Scientist: The target is an SRPBCC family protein from Actinomycetes. Its sequence is: MVYNMHERVVPASPERVWDLLMGLGGEGDRLWPQEKGRFHLPEGVRPGAPVEHDPMRYTVGAVEPHRRIWFDTEEMTGGHGFTLRPVEGGTLVRHEIKGRTTGLFRLLWPVLIRWQHDAVLERLLDNLEREARRVGAG

The site takes in loops and a helical stretch of the target, faced by a 65-residue minibinder with two helices and a short tail. The binder starts as: SPEEIERRQMRAVYFRAKRVVERIEELRAEGEEAGHGEEIEELEEELLILILILIHKMKKYFGFQ

A model of the two together, with the target as the first chain:
């Protein structure tokens, strides 16, 4: 069983945060740290859409507007994703990984994948907070 | 490009390791009496090597030490 969690209170509405998250993996992606490899959703964030995250691939699962995005993978029985909850000061953005790991992922998680994941998620949340603070930049 | 070559090499090692794990699981699912112990041991030795290579390549590709 793997559980991993990162969260941040972002000073924007759930709708604003959601709009930023919907850009993940596309041309308008302002969140994914570019130096941390490729994260690509050629069909966008839609239920059933493929996710290209070298060396792994997974699928967009649940998409609940302004509330939750879940990603399903064959590497574990659960999955991972974002949840949004309105709180004082903005939106609590939480990313969780939970499930029983299988196969190669089980072997790699404690020695490598967790470290990369933690770095990526903290940078992604930093970028999200930065983008949420921007006012009419375009 | 050098980055694309590195990515492809990393992916190749990843998928080979994944297939080796799947083969081990397949052989184990046939049971102990099927006599696969020697093949499983050889695959486990290959897997260890592949994992070490993969750890090195993933650290290099993602900029870790």
């Amino acid at each position: 069983m793997v559980y991993n969690m990162h969260e941040r209170v972002v000073p924007a509405s759930p709708e604003r945060v959601w709009d930023l998250l919907m850009g993940l993996g596309g041309e308008g992606d302002r969140l994914w740290p570019q130096e941390k490899g490729r994260f690509h959703l050629p069909e966008g964030v839609r239920p059933g859409a493929p996710v290209e995250h070298d060396p792994m691939r997974y699928t967009v699962g649940a998409v609940e507007p302004h509330r939750r995005i879940w990603f399903d993978t064959e590497e574990m029985t659960g999955g991972h994703g974002f949840t949004l909850r309105p709180v004082e000061g903005g939106t609590l953005v939480r990313h969780e990984i939970k499930g029983r790991t299988t196969g190669l992922f089980r072997l790699l998680w404690p020695v490598l994948i967790r470290w990369q994941h933690d770095a990526v998620l903290e940078r992604l949340l930093d970028n999200l907070e930065r983008e949420a603070r921007r006012v009419g930049a375009g | 490009s050098p980055e694309e070559i590195e990515r492809r090499q990393m992916r190749a090692v990843y998928f080979r390791a994944k297939r080796v794990v799947e083969r081990i699981e397949e052989l184990r699912a046939e049971g102990e009496e099927a006599g696969h112990g020697e093949e499983i041991e050889e695959l486990e030795e290959e897997l260890l090597i592949l994992i070490l290579i993969l750890i090195h390549k993933m650290k290099k590709y993602f900029g870790f030490q």

Colleague: Every structure and change in binding here comes from a computer model judging predicted interfaces, so none is measured. Each mutant is compared with the working design, the best so far, and only mutants that improve on it are carried forward.

Scientist: What does L47->V + F62->I do?

Colleague: Computed binding stays level. In the tail, I62 keeps target K36 but loses G37 and Q116, while position 47 hardly engages either way. The binder shifts and gains contacts, including a salt bridge from its E25 to target R106, which may compensate.

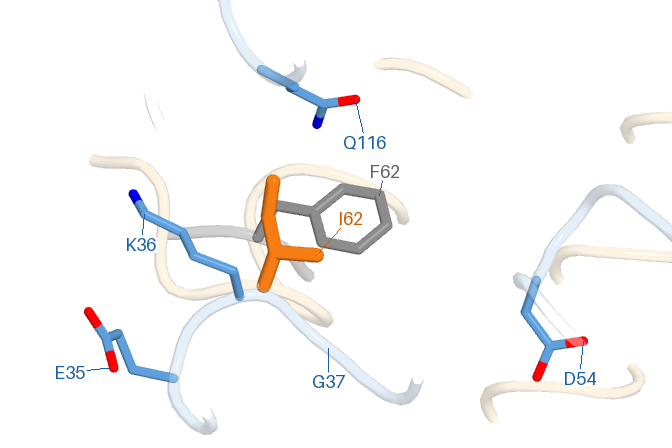
Binder F62->I, with the old side chain gray, the new one orange and target residues, including K36, G37 and Q116, blue. Only one of the repeated predictions is pictured each time, with dashes for its possible hydrogen bonds; the text follows the consensus of the predictions, so the two can differ.

Scientist: And V21->T + E25->L, in the first helix?

Colleague: The calculation disfavors it. V21 lies against target G103 and L104, while E25 only grazes G103. Polar threonine may suit that patch less, but the mutant cannot be placed reliably.

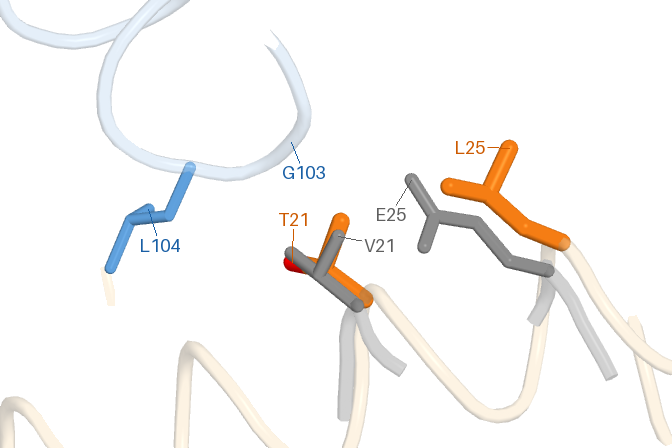
V21->T + E25->L near target G103 and L104.

Scientist: What about K18->R + V21->F?

Colleague: That is predicted to weaken binding. It alters both the lysine paired with target E75 and the valine beside L104. Crowding is possible, though the mutant's position is too uncertain to tell.

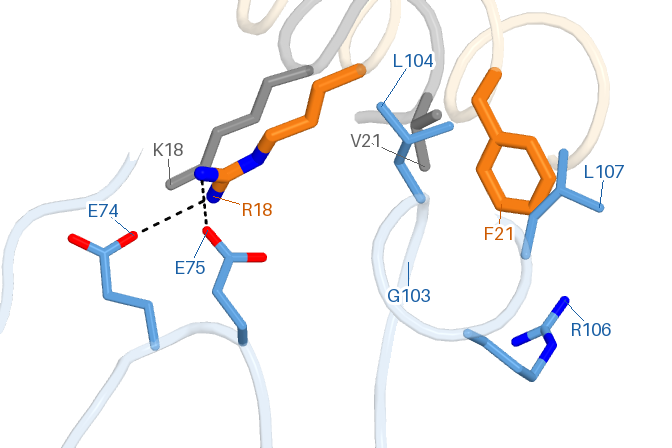
K18->R + V21->F near target E75, G103 and L104.

Scientist: How does R11->L + L54->F fare, with one mutation in each helix?

Colleague: Predicted binding is about the same. F54 reaches target P55 and L112 as well as L108, but L11 gives up a salt bridge to target D54, and binder M10 loses its contacts. Gains and losses may cancel.

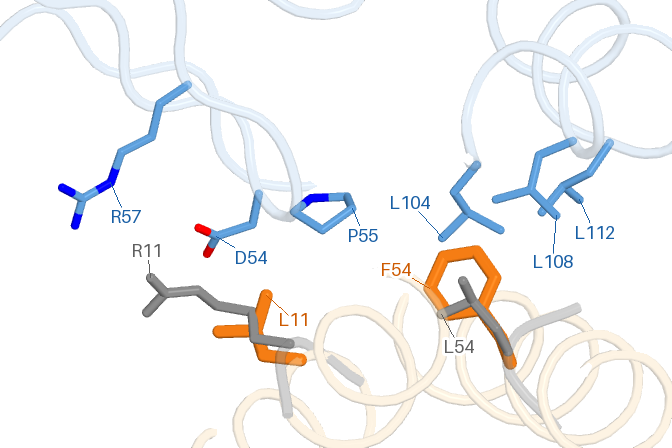
R11->L + L54->F with target D54, P55, L108 and L112.

Scientist: And H36->N, in the second helix?

Colleague: The calculation is indifferent, which fits a position where neither side chain has lasting contact with the target.

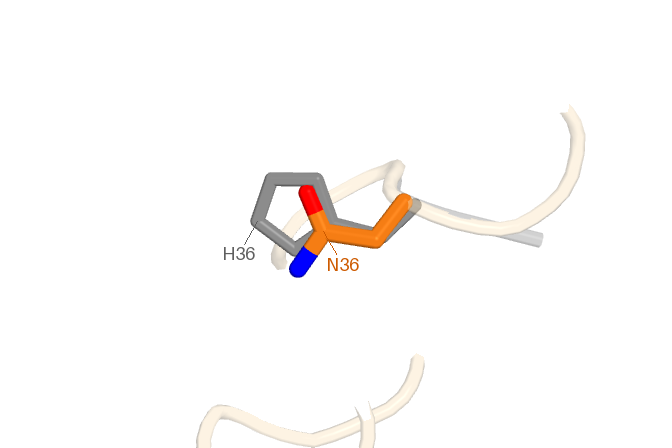
H36->N, with no target residue close enough to draw.

Scientist: What happens with Y14->F + L54->M?

Colleague: Computed binding goes down. Y14 rests against target P55, M56 and L104 and hydrogen-bonds to E75, while L54 meets L108. Phenylalanine lacks the hydroxyl for that bond, but with two mutations and no dependable structure, the cause stays open.

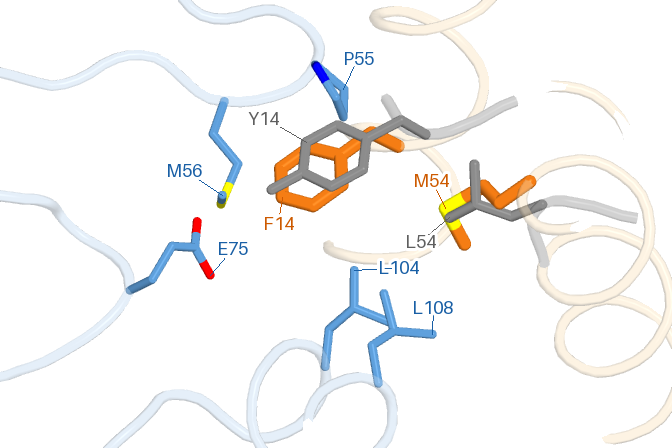
Y14->F + L54->M with target P55, E75, L104 and L108.

Scientist: What about F62->T + Q65->L, both in the tail?

Colleague: This is predicted to strengthen binding and becomes the working design. Q65 has no stable partner, whereas L65, with the binder repositioned, sits among target W32, F39, F82, L121 and L124. Its backbone hydrogen-bonds to target Y58, H80 and H95. T62 loses most of the old ring's contacts, so burying leucine in this hydrophobic pocket is the likelier benefit, though the mutations come together.

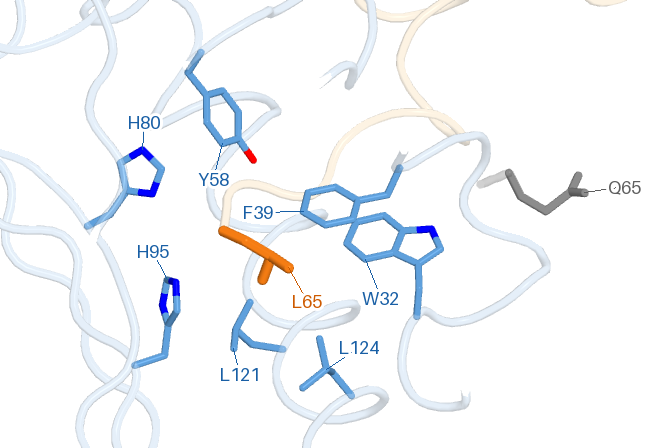
Q65->L, with the old binder laid onto the new pose, among target W32, F39, Y58, H80 and H95.

Scientist: From there, what does L54->A + L65->V do?

Colleague: It is expected to be a weaker binder. V65 loses target L121 and L124 and the backbone bond to H95, suggesting that valine is too short for the pocket. A54 also gives up light contacts around target L108 and may share the cost.

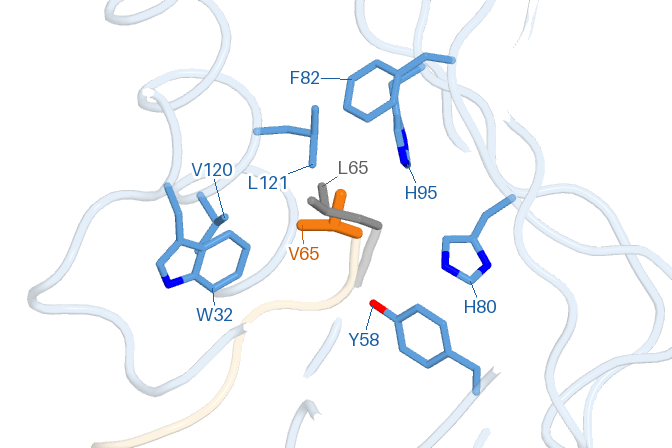
L65->V with target W32, F82, H95 and L121.

Scientist: And H56->F + M58->F, in the second helix?

Colleague: Computed binding goes up sharply, and both mutations are kept. Yet neither phenylalanine holds a steady target contact, and methionine's contacts with P55 and L112 are gone. Elsewhere, binder F15, I55 and K59 gain target P55, L112 and Q116, respectively, while R7 loses its salt bridge to target D54. The helices may settle differently, but the contacts don't explain so large a gain.

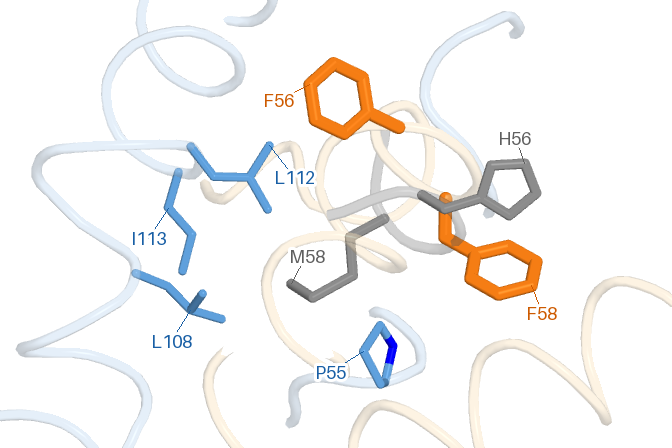
H56->F + M58->F with target P55, L108, L112 and I113.

Scientist: How about F15->D + F64->I?

Colleague: The calculation strongly disfavors it. In the tail, F64 nestles among largely hydrophobic target residues, and the smaller I64 loses Y58, M76 and I97. In the first helix, D15 trades target P55 for a salt bridge to R57. Binder L65 also loses target Y58 and F71, so the tail seems less well seated, through either mutation.

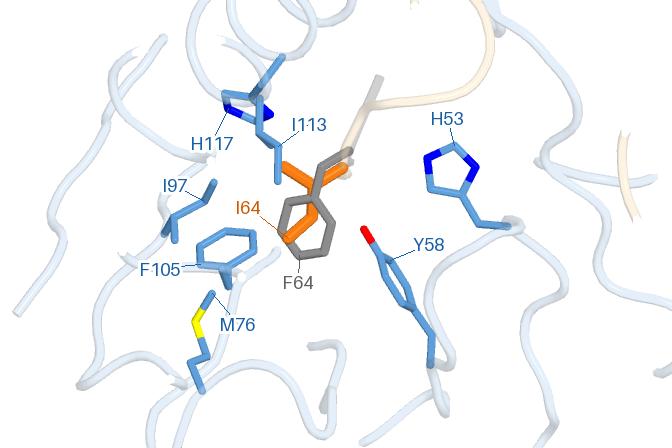
F64->I with target Y58, M76, I97, F105 and I113.

Scientist: What does G63->A do?

Colleague: Computed binding hardly moves. Alanine keeps the tail's backbone hydrogen bond to target H53 and adds contacts with K36 and V120, so a methyl group appears to fit without helping.

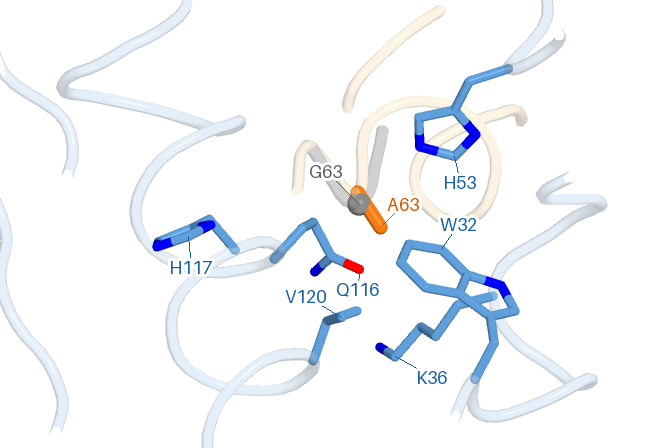
G63->A with target K36, H53 and V120.

Scientist: And F15->Q?

Colleague: It is predicted to weaken binding greatly. Q15 loses target P55, and farther away, binder K59 loses Q116 and binder L65 loses Y58 and F71. The mutant with aspartate here shows the same distant losses, hinting that a polar residue at 15 disturbs how the binder sits.

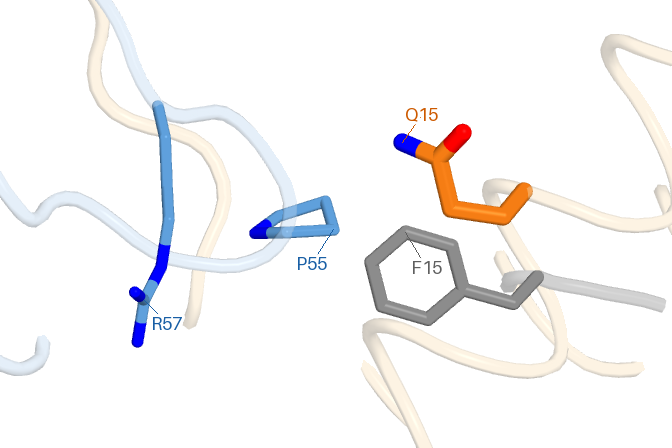
F15->Q beside target P55 and R57.

Scientist: What about T62->F, restoring the starting residue?

Colleague: The calculation favors it, and it joins the working design. T62 meets only target L112, while the ring spans P55, M56, L112 and I113, a more hydrophobic setting than its original one by K36, G37 and Q116. That probably outweighs the lost bond between binder G63 and target H53. It also supports leucine as the source of the earlier gain in the tail.

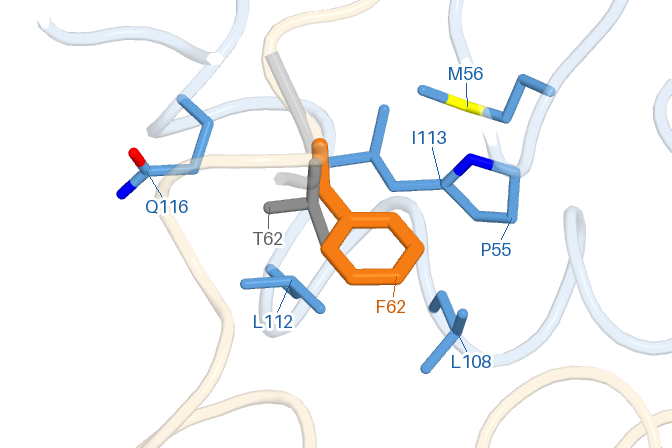
T62->F with target P55, M56, L112 and I113.

Scientist: How does A17->L + F64->Y fare?

Colleague: Computed binding goes down. Y64 adds a hydrogen bond to target H80, which may not repay burying a hydroxyl. In the first helix, L17 reaches target L108, but binder K18 loses its salt bridge to E75, and binder V21 leaves G103 and L104. Either mutation could be responsible.

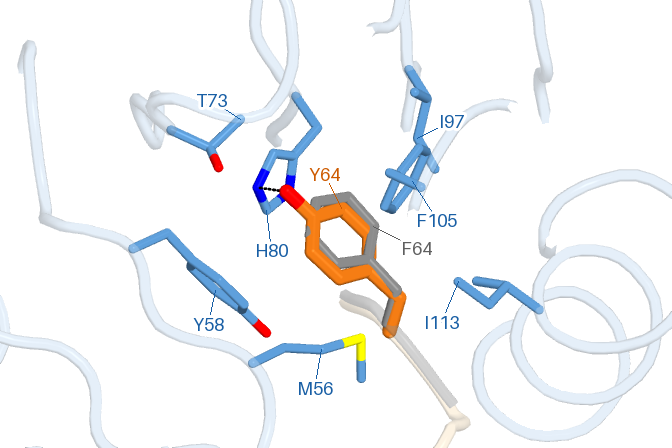
F64->Y with target Y58, T73, H80 and I97.

Scientist: And A17->Y + K60->Y?

Colleague: A much weaker binder is expected. A17 sits against target L104, where tyrosine may be too bulky, while K60, in the second helix, only skims the region around target K36. No reliable structure emerges to check that idea.

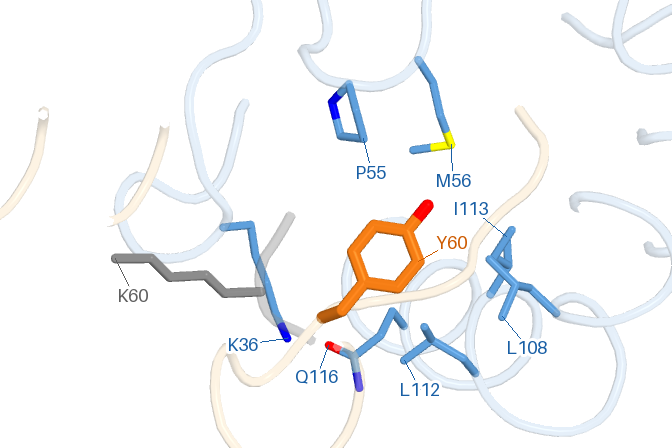
K60->Y, laid onto the earlier design's pose, with target K36, L112 and Q116.

Scientist: What happens with L47->F + L65->Q?

Colleague: Computed binding goes down steeply. L47 only brushes target L104 and L107, whereas L65 is enclosed by aromatic residues. Polar glutamine plausibly removes that anchor, although the mutant's placement is uncertain.

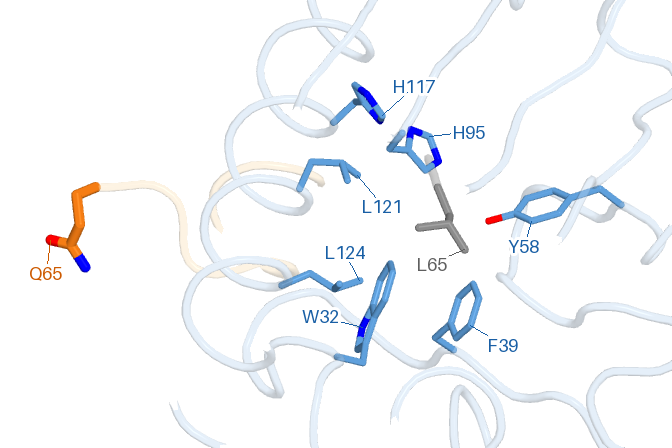
L65->Q, laid onto the earlier design's pose, with target W32, F39 and Y58.

Scientist: What about I55->L, in the second helix?

Colleague: No real change in binding is predicted. Leucine keeps target L112 and loses V111, so the latter contact seems dispensable.

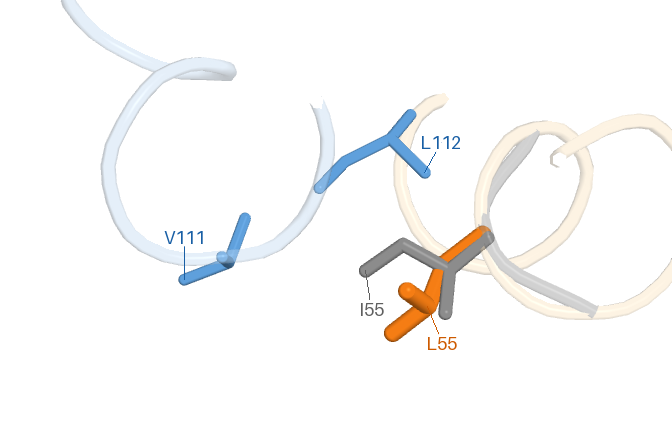
I55->L beside target V111 and L112.

Scientist: And F15->A?

Colleague: It is expected to bind about as well, despite losing target P55. Loss of the ring alone therefore cannot explain the glutamine result, and polarity at this position looks the likelier problem.

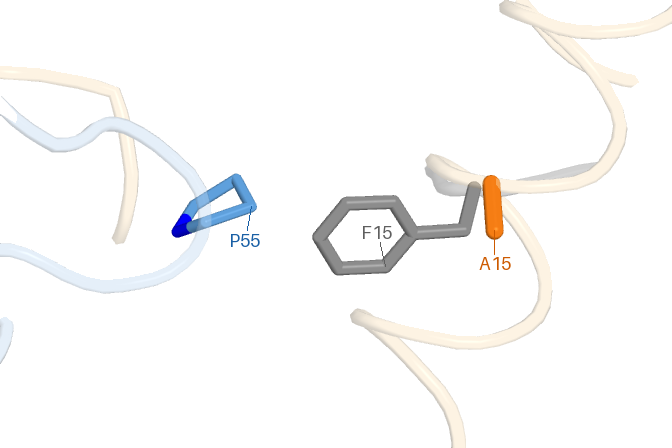
F15->A beside target P55.

Scientist: Which design comes out best overall?

Colleague: The one carrying H56->F + M58->F + Q65->L, with F62 restored. Its interface is modelled with confidence, and it is predicted to bind far more strongly than the start. Its sequence is: SPEEIERRQMRAVYFRAKRVVERIEELRAEGEEAGHGEEIEELEEELLILILILIFKFKKYFGFL

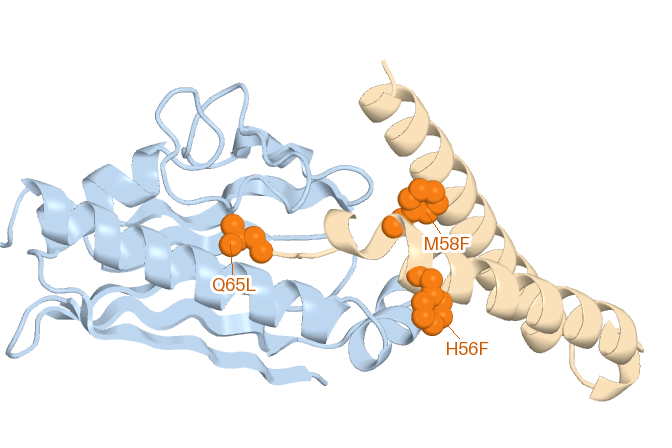
The final complex, with the target pale blue, the binder pale orange and side chains that differ from the start as orange spheres.

Scientist: So what does this target want from a binder?

Colleague: The predictions favor a hydrophobic tail reaching into its pocket. That means leucine at 65 among target W32, F39, Y58, F71 and F82, phenylalanine at 64 by M56, I97 and F105, and phenylalanine at 62 over P55, L112 and I113. The tail's backbone supplies hydrogen bonds to target Y58, H80, H95 and H117. The pair F56 and F58 is also favored, for reasons the contacts leave unclear.

Along the helices, binder Y14 and the small A17 and V21 cover target L104, while aliphatic I51, L54 and I55 cover target L108, V111 and L112. Basic side chains at 7, 11 and 18 pair with target D54 and E75.

The calculation argues against polar residues at 15. Less certainly, since those mutations come in pairs, it disfavors a shorter or polar residue at 65, isoleucine or tyrosine at 64, bulk at 17, and a polar or bulky replacement for V21.